The starting design was a 79-residue minibinder of four helices, set against a DUF4189 domain-containing protein from Bdellovibrionota.

Target: MKSLFLFFLLSVSAGAADCVDMDKDFLEYYGAPKESPLIGLAASVSGEKKDKIICLAESCGSGGCECALYSPVDSCMTRVLEFRGSHKVLGEKKDGMSAILVRKKGDPIAPALKKTFIWNKDRRRYVEDAK

Starting binder: DEERDEFLIKRFLRRYPELLKLYREKPKKFEELAKKELAKRSEEERERIRRIARRIAKILGISEEEALYIFTYFYHFYR

Predicted structure:
């Protein structure tokens, strides 16, 4: 009983994770007011059901929303991609992580753009595919 | 409210270099598009957009007209 209690206290104190609250991390990254409306979308890039996309609801113009993808990295949800537009998870994988296509819809001024992002294990995030 | 306007200005200023490049390439198209999009908005929303554009003009040291056209484009397509 006493050794179990002591083990529990040591585990809590020594093992406190620096994992971020996804909503708080997202708001801080964009410098958004605390009460900003957010849109949550499910994602599946790692094969785990924990992947999530968060978007600023107020940023959703005809060209899409400002969004960030969160995925577990070292057991913590981590912001691994920031994008604006629509996204599509592609079939190809690198190190267990699916490539992502991001499209920005064209408008009367700017042409449509699309970019492919590929997982970079060493940087622990997505990077634009240079080809 | 003021906090939301300030956030919108912050986000605009982050995009301003790329928006300015587009504006300089097609200034007449920006003007035409901005007027069209403003006309679609409610009077309350148009007043908010114009108020924010005047603040942007002051921050950047550009004309109110230029700020209005560029910010209106941002507001509709990128905000």
């Amino acid at each position: 009983m006493k050794s179990l209690f002591l083990f529990f206290l040591l585990s809590v104190s020594a093992g406190a994770a620096d994992c971020v609250d996804m909503d708080k991390d997202f708001l801080e990254y964009y410098g958004a007011p605390k009460e900003s409306p957010l849109i949550g979308l499910a994602a599946s890039v790692s094969g785990e059901k924990k992947d999530k996309i968060i978007c600023l609801a107020e940023s959703c113009g005809s060209g899409g929303c400002e969004c960030a993808l969160y995925s577990p990295v070292d057991s913590c949800m981590t912001r691994v991609l920031e994008f604006r537009g629509s996204h599509k998870v592609l079939g190809e994988k690198k190190d267990g992580m699916s490539a992502i296509l991001v499209r920005k819809k064209g408008d009367p001024i700017a042409p449509a753009l699309k970019k492919t992002f590929i997982w970079n294990k060493d940087r622990r995030r997505y990077v634009e595919d240079a080809k | 409210d003021e906090e939301r306007d300030e956030f919108l200005i912050k986000r605009f200023l982050r995009r301003y270099p790329e928006l300015l490049k587009l504006y300089r390439e097609k200034p007449k198209k920006f003007e035409e598009l901005a007027k069209k999009e403003l006309a679609k908005r409610s009077e309350e929303e148009r007043e908010r957009i114009r108020r924010i554009a005047r603040r942007i003009a002051k921050i950047l040291g550009i004309s109110e007209e230029e700020a209005l056209y560029i910010f209106t484009y941002f507001y509709h397509f990128y905000r």

The binder's first helix lay across the target, with F7 against target Y30 to P33 and L56, R11 against L56 and S59, and R4 and R15 in salt bridges with E58 and E66. Binder F30, L33, Y73 and F77 gathered around the target loop carrying D107, P108 and I109, while the C-terminal residues hydrogen-bonded to the backbone of the E58 to G63 segment. All structures and binding changes here were computed, reflecting how a prediction model judged each interface, and none was measured. Each variant was compared with the template, meaning the best design up to that point. Edited positions always belong to the binder.

The first variant changed L to Q at position 22 and K to Q at position 26. L22 had grazed target I109 and A110, and K26 had hydrogen-bonded to the I109 backbone. Predicted affinity held steady, so the template stayed. Q22 rested on I109 and Q26 only brushed it, suggesting that the lysine's bond was dispensable.

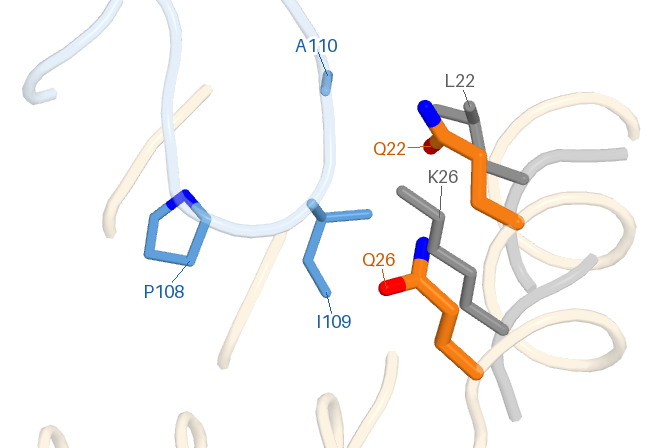
Glutamines at binder positions 22 and 26 beside target P108, I109 and A110, with old side chains gray, new ones orange and target residues blue. Dashes in these pictures mark polar contacts in a single prediction; some don't hold up in repeat predictions, and the text doesn't count them.

Next came R to S at position 14, E to A at position 18 and F to K at position 30. R14 had skimmed target Y30, E18 had no stable partner, and F30 had leaned on I109. Predicted affinity fell, and the model could not place the binder reliably. Putting a charge against hydrophobic I109 is a plausible cause, though the edits were not separated.

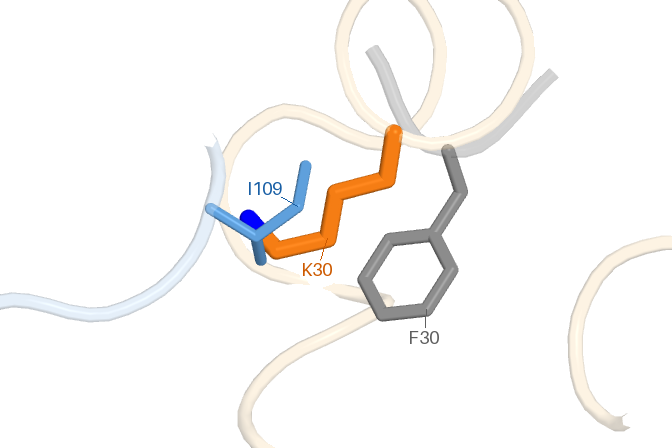
F to K at position 30 near target I109, with the variant laid onto the template's pose.

The third variant combined R to Y at position 15 with L to Y at position 22, replacing the salt bridge to target E66 and the light touch on I109 and A110. This was predicted to boost binding, and it became the template. Y15 both packed against E66 and hydrogen-bonded to it, while Y22 spread over I109, A110 and P111. Binder E18 also gained a salt bridge to K104, and K29 a hydrogen bond to the P108 backbone. The rings probably covered more surface while keeping a polar link to E66.

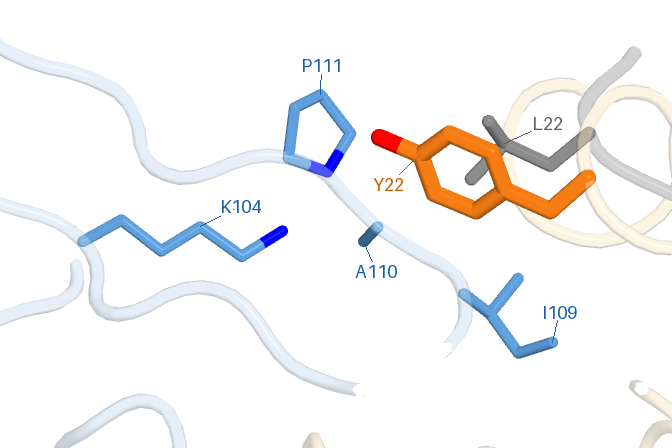
L to Y at position 22, with target K104, I109, A110 and P111.

On this template, E to G at position 18, K to E at position 29 and F to M at position 77 were tried together. E18 had paired with target K104, K29 had held P108 and I109, and F77 had lain on D107. Predicted affinity dropped. G18 had no stable contact, E29 hardly reached I109, and M77 sat by S62 and G63, bonding through its backbone. A looser hold on the K104 to I109 stretch may explain it, as may glycine's poor fit in a helix.

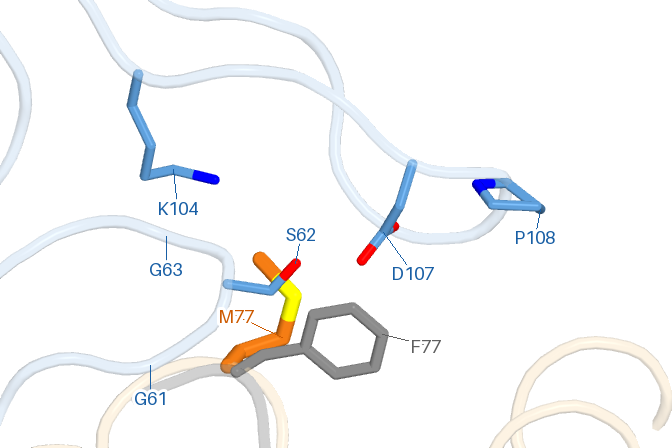
F to M at position 77, with target G61 to G63, K104, D107 and P108.

Another variant made L to Y at position 33 and F to Y at position 77, where the old side chains had touched target P108 and I109, and D107, respectively. The pair was predicted to diminish binding and was dropped. Y33 kept the leucine's partners, and Y77 lay on D107 and P108 with a backbone bond to G63. Neither hydroxyl found a target partner and binder K29 lost P108, which may have contributed.

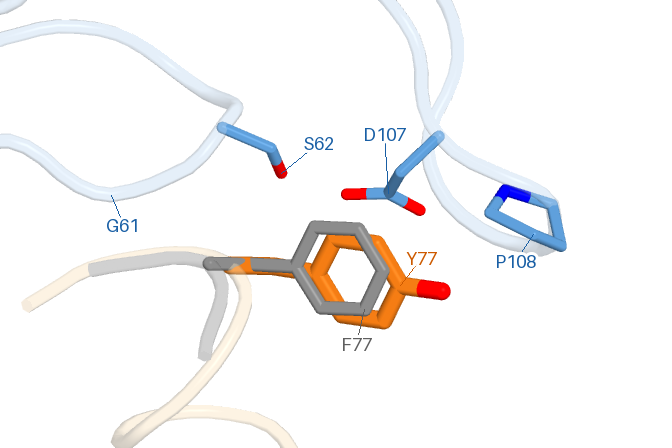
F to Y at position 77, with target G61, S62, D107 and P108.

R to F at position 4, E to R at position 6 and Y to S at position 22 followed. R4 had paired with target E58, E6 had no steady contact, and Y22 had covered I109 to P111. Predicted affinity declined. F4 turned to P33 and E35, R6 stayed unengaged, and S22 reached only I109. Either the lost salt bridge or the reduced cover could have been responsible.

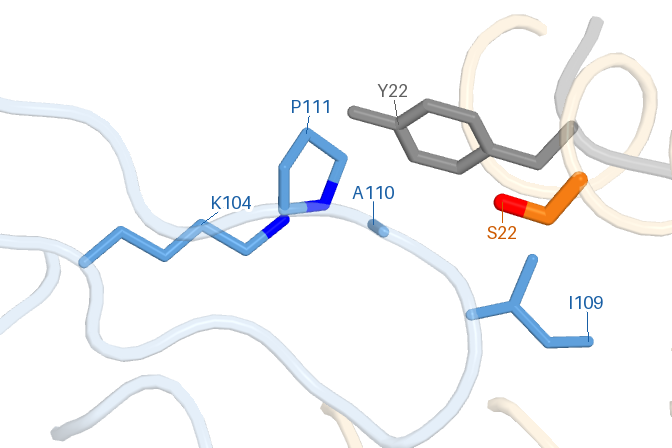
Y to S at position 22, with target K104 and I109 to P111.

The seventh variant carried K to N at position 10, Y to K at position 15 and H to F at position 76. K10 had brushed target Y30 and G31, Y15 had engaged E66, and H76 had grazed S62. The model predicted weaker binding. N10 made no stable contact, F76 still grazed S62, and K15 formed a salt bridge with E66, while binder E18 and K29 lost their polar links. As with the original arginine, a positive charge seemed a poor substitute for tyrosine, though the edit was not isolated.

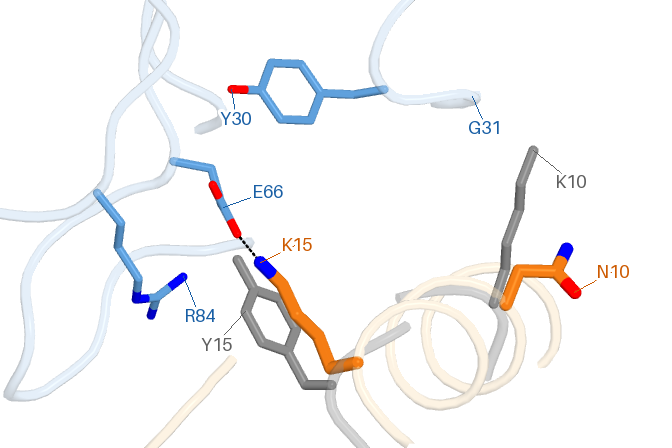
Y to K at position 15 and K to N at position 10, with target Y30, G31, E66 and R84.

Then came F to S at position 7 and Y to F at position 15. F7 had nestled among target G31, A32, P33, L56 and E58, and Y15 had donated its hydrogen bond to E66. Predicted affinity fell. S7 bonded to the G31 backbone and touched P33 but left L56 behind, and F15 packed on E66 without a hydroxyl to offer. Both lost packing and lost hydrogen bonding were plausible costs.

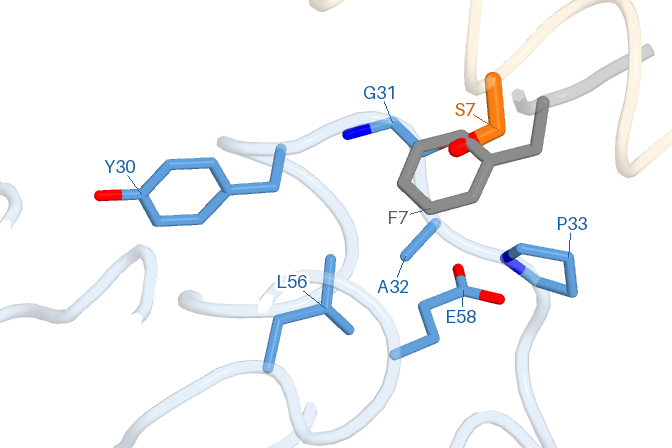
F to S at position 7, with target Y30 to P33, L56 and E58.

Y to L at position 22 was paired with H to F at position 76, replacing the ring over target I109 to P111 and the histidine near S62. Predicted affinity was essentially unchanged, and the template remained. Both new side chains made only glancing contacts. Binder E18 and K29 lost their polar links, while K26 regained the I109 backbone. This pointed to Y15 as the likelier source of the earlier gain.

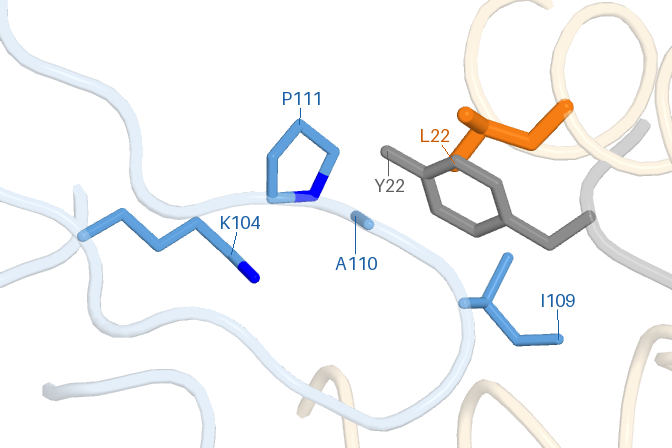
Y to L at position 22, with target K104 and I109 to P111.

The tenth variant combined L to Y at position 33, R to F at position 41 and F to Y at position 77. L33 had touched target P108 and I109, F77 had touched D107, and R41, in a binder loop, had no stable partner. Predicted affinity rose, making this the template. Y33 extended to D107. Y77 settled among G63, K104, K105, D107 and A110, its hydroxyl bonding to the K105 backbone and its own backbone to G63 and R84. Binder H76 also bonded to S62.

Only F41 distinguished this from the fifth variant, yet it had no steady target contact. It may have helped seat the tyrosines indirectly, but the contacts did not show how.

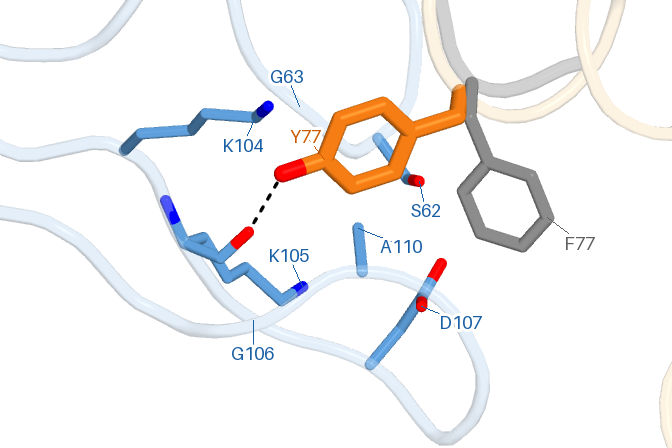
F to Y at position 77, with target S62, G63, K104 to D107 and A110.

With those edits in place, K to E at position 58 was combined with R to G at position 79. K58 had no steady partner, and R79 had made backbone hydrogen bonds with target S59 and C60. Predicted affinity stayed level, so neither was kept. Binder E58 was also unengaged, and G79 only skimmed target E58 to G61. A new backbone bond from Y77 to S62 may have compensated.

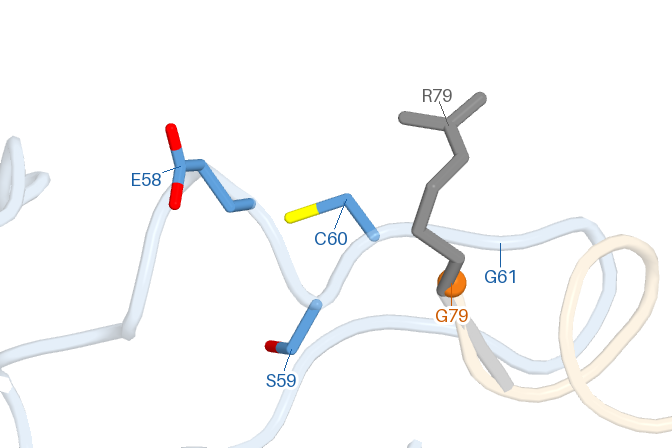
R to G at position 79, with target E58 to G61.

R to K at position 50 and I to V at position 52 altered third-helix residues that had no stable contact with the target. The prediction showed no real change. Both replacements stayed off the interface, as suited such conservative edits.

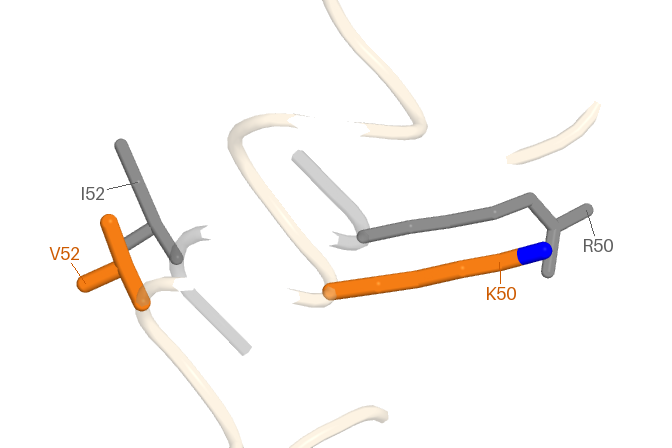
R to K at position 50 and I to V at position 52, with no target residue near enough to draw.

E to S at position 2, E to L at position 37 and E to R at position 44 removed glutamates that likewise lacked target partners. Predicted binding was much the same. None of the new residues engaged the target, so charge at these sites appeared to matter little.

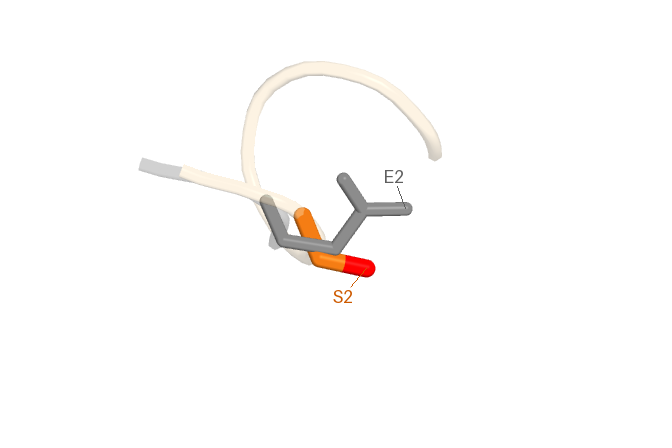
E to S at position 2, with no target residue in range.

The fourteenth variant made R to P at position 11, K to Y at position 29 and R to P at position 79. R11 had lain on target L56 and S59, near the like charge of R84. K29 had held P108, and R79 had bonded to S59 and C60. Predicted affinity fell sharply, and no dependable binding pose emerged. Proline lacks a backbone NH and could have disrupted the first helix or the terminal hydrogen bonds, but no single edit could be blamed.

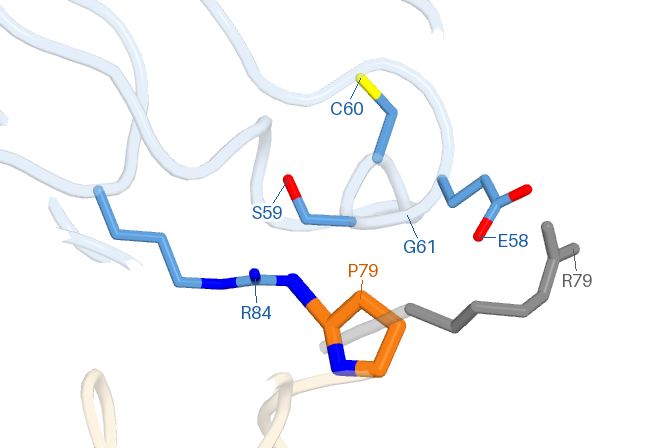
R to P at position 79, with target E58 to G61 and R84.

R to K at position 50 and I to V at position 52, both off the interface, were then joined with R to G at position 79, the partner of target S59 and C60. Predicted affinity neither rose nor fell appreciably. K50 and V52 stayed clear, G79 made only light contact, and Y77 again picked up the S62 backbone, perhaps offsetting the loss.

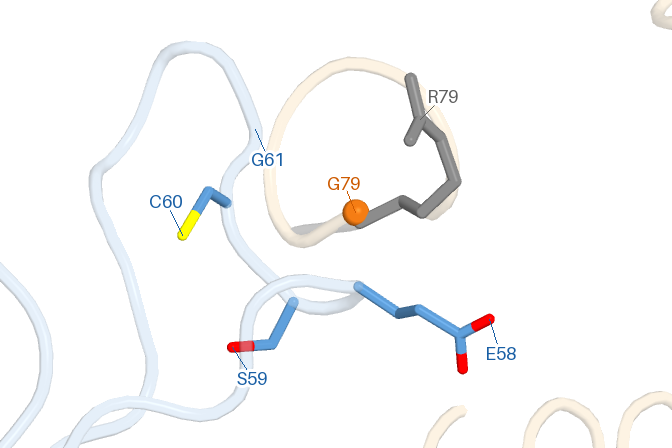
R to G at position 79, beside target E58, S59, C60 and G61.

Y to F at position 16 came with R to K at position 50, neither original having a steady target contact. The pair left predicted binding about where it was. The replacements had no partners either, so the Y16 hydroxyl seemed unnecessary.

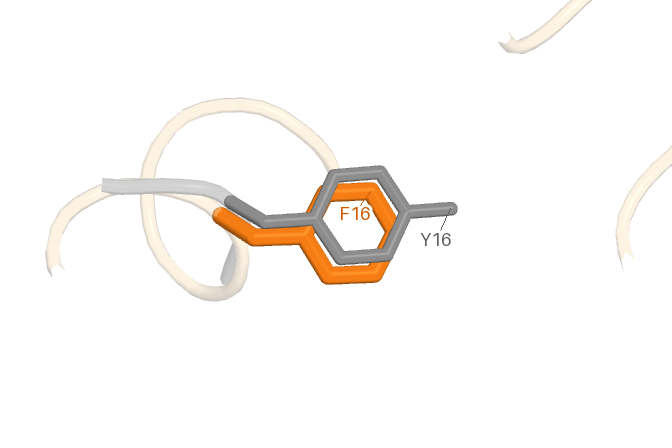
Y to F at position 16, with no target residue close enough to show.

Another variant made Y to L at position 22, Y to L at position 33 and Y to F at position 77. Between them, these tyrosines had covered target D107 to P111, with Y77 also reaching G63, K104 and K105. This was predicted to diminish binding greatly. L22 lost P111, L33 lost D107, and F77 kept only D107 and its backbone bond to R84. Binder H76 let go of S62. Since leucine had been tolerated at 22 before, positions 33 and 77 probably accounted for most of the drop, and F41 did not suffice without the tyrosines.

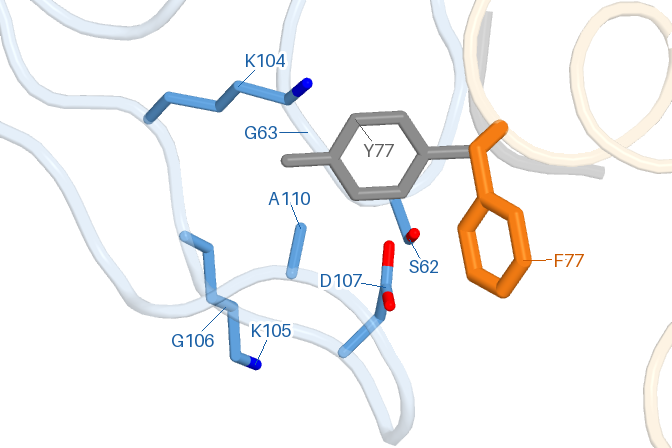
Y to F at position 77, with target S62, G63, K104 to D107 and A110.

Y to F at position 16, which had no stable partner, was also tried with R to G at position 79, which had bonded to target S59 and C60. Predicted affinity was unmoved. F16 stayed off the interface, G79 skimmed its neighbors, and Y77 bonded to the S62 backbone, again suggesting that the arginine was expendable.

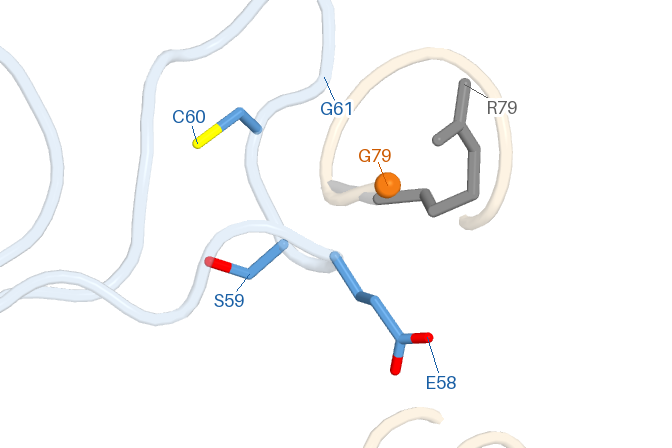
R to G at position 79, next to target E58 to G61.

The best design overall was the tenth variant, with tyrosines at positions 15, 22, 33 and 77 and phenylalanine at 41. Its modelled interface was confident, and its predicted affinity was far above that of the start.

Final binder: DEERDEFLIKRFLRYYPELLKYYREKPKKFEEYAKKELAKFSEEERERIRRIARRIAKILGISEEEALYIFTYFYHYYR

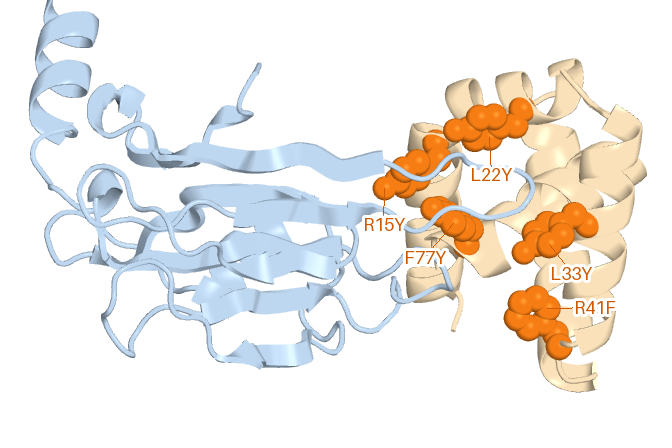
The final complex, with the target pale blue, the binder pale orange and side chains that differ from the start as orange spheres.

For this target, the predictions favored aromatic cover of its loops, with hydroxyls placed where they could find an acceptor. Binder Y77 reached the target K105 backbone, while Y33, F30 and Y73 enclosed D107 to I109, with Y73 bonding to D107. The tyrosines at 33 and 77 were favored only together with F41. On the first helix, the predictions favored tyrosine at 15 against target E66, a large hydrophobic residue at 7 over P33 and L56, and keeping R4 opposite E58. Position 22 accepted tyrosine or leucine, position 79 accepted glycine, and the third-helix sites tested made little difference.

Predicted binding suffered in variants with serine at 7 or 22, lysine at 15 or 30, an acid at 29, glycine at 18, or proline at 11 and 79. Those edits all came in combinations, so each is a likely thing to avoid rather than a demonstrated one.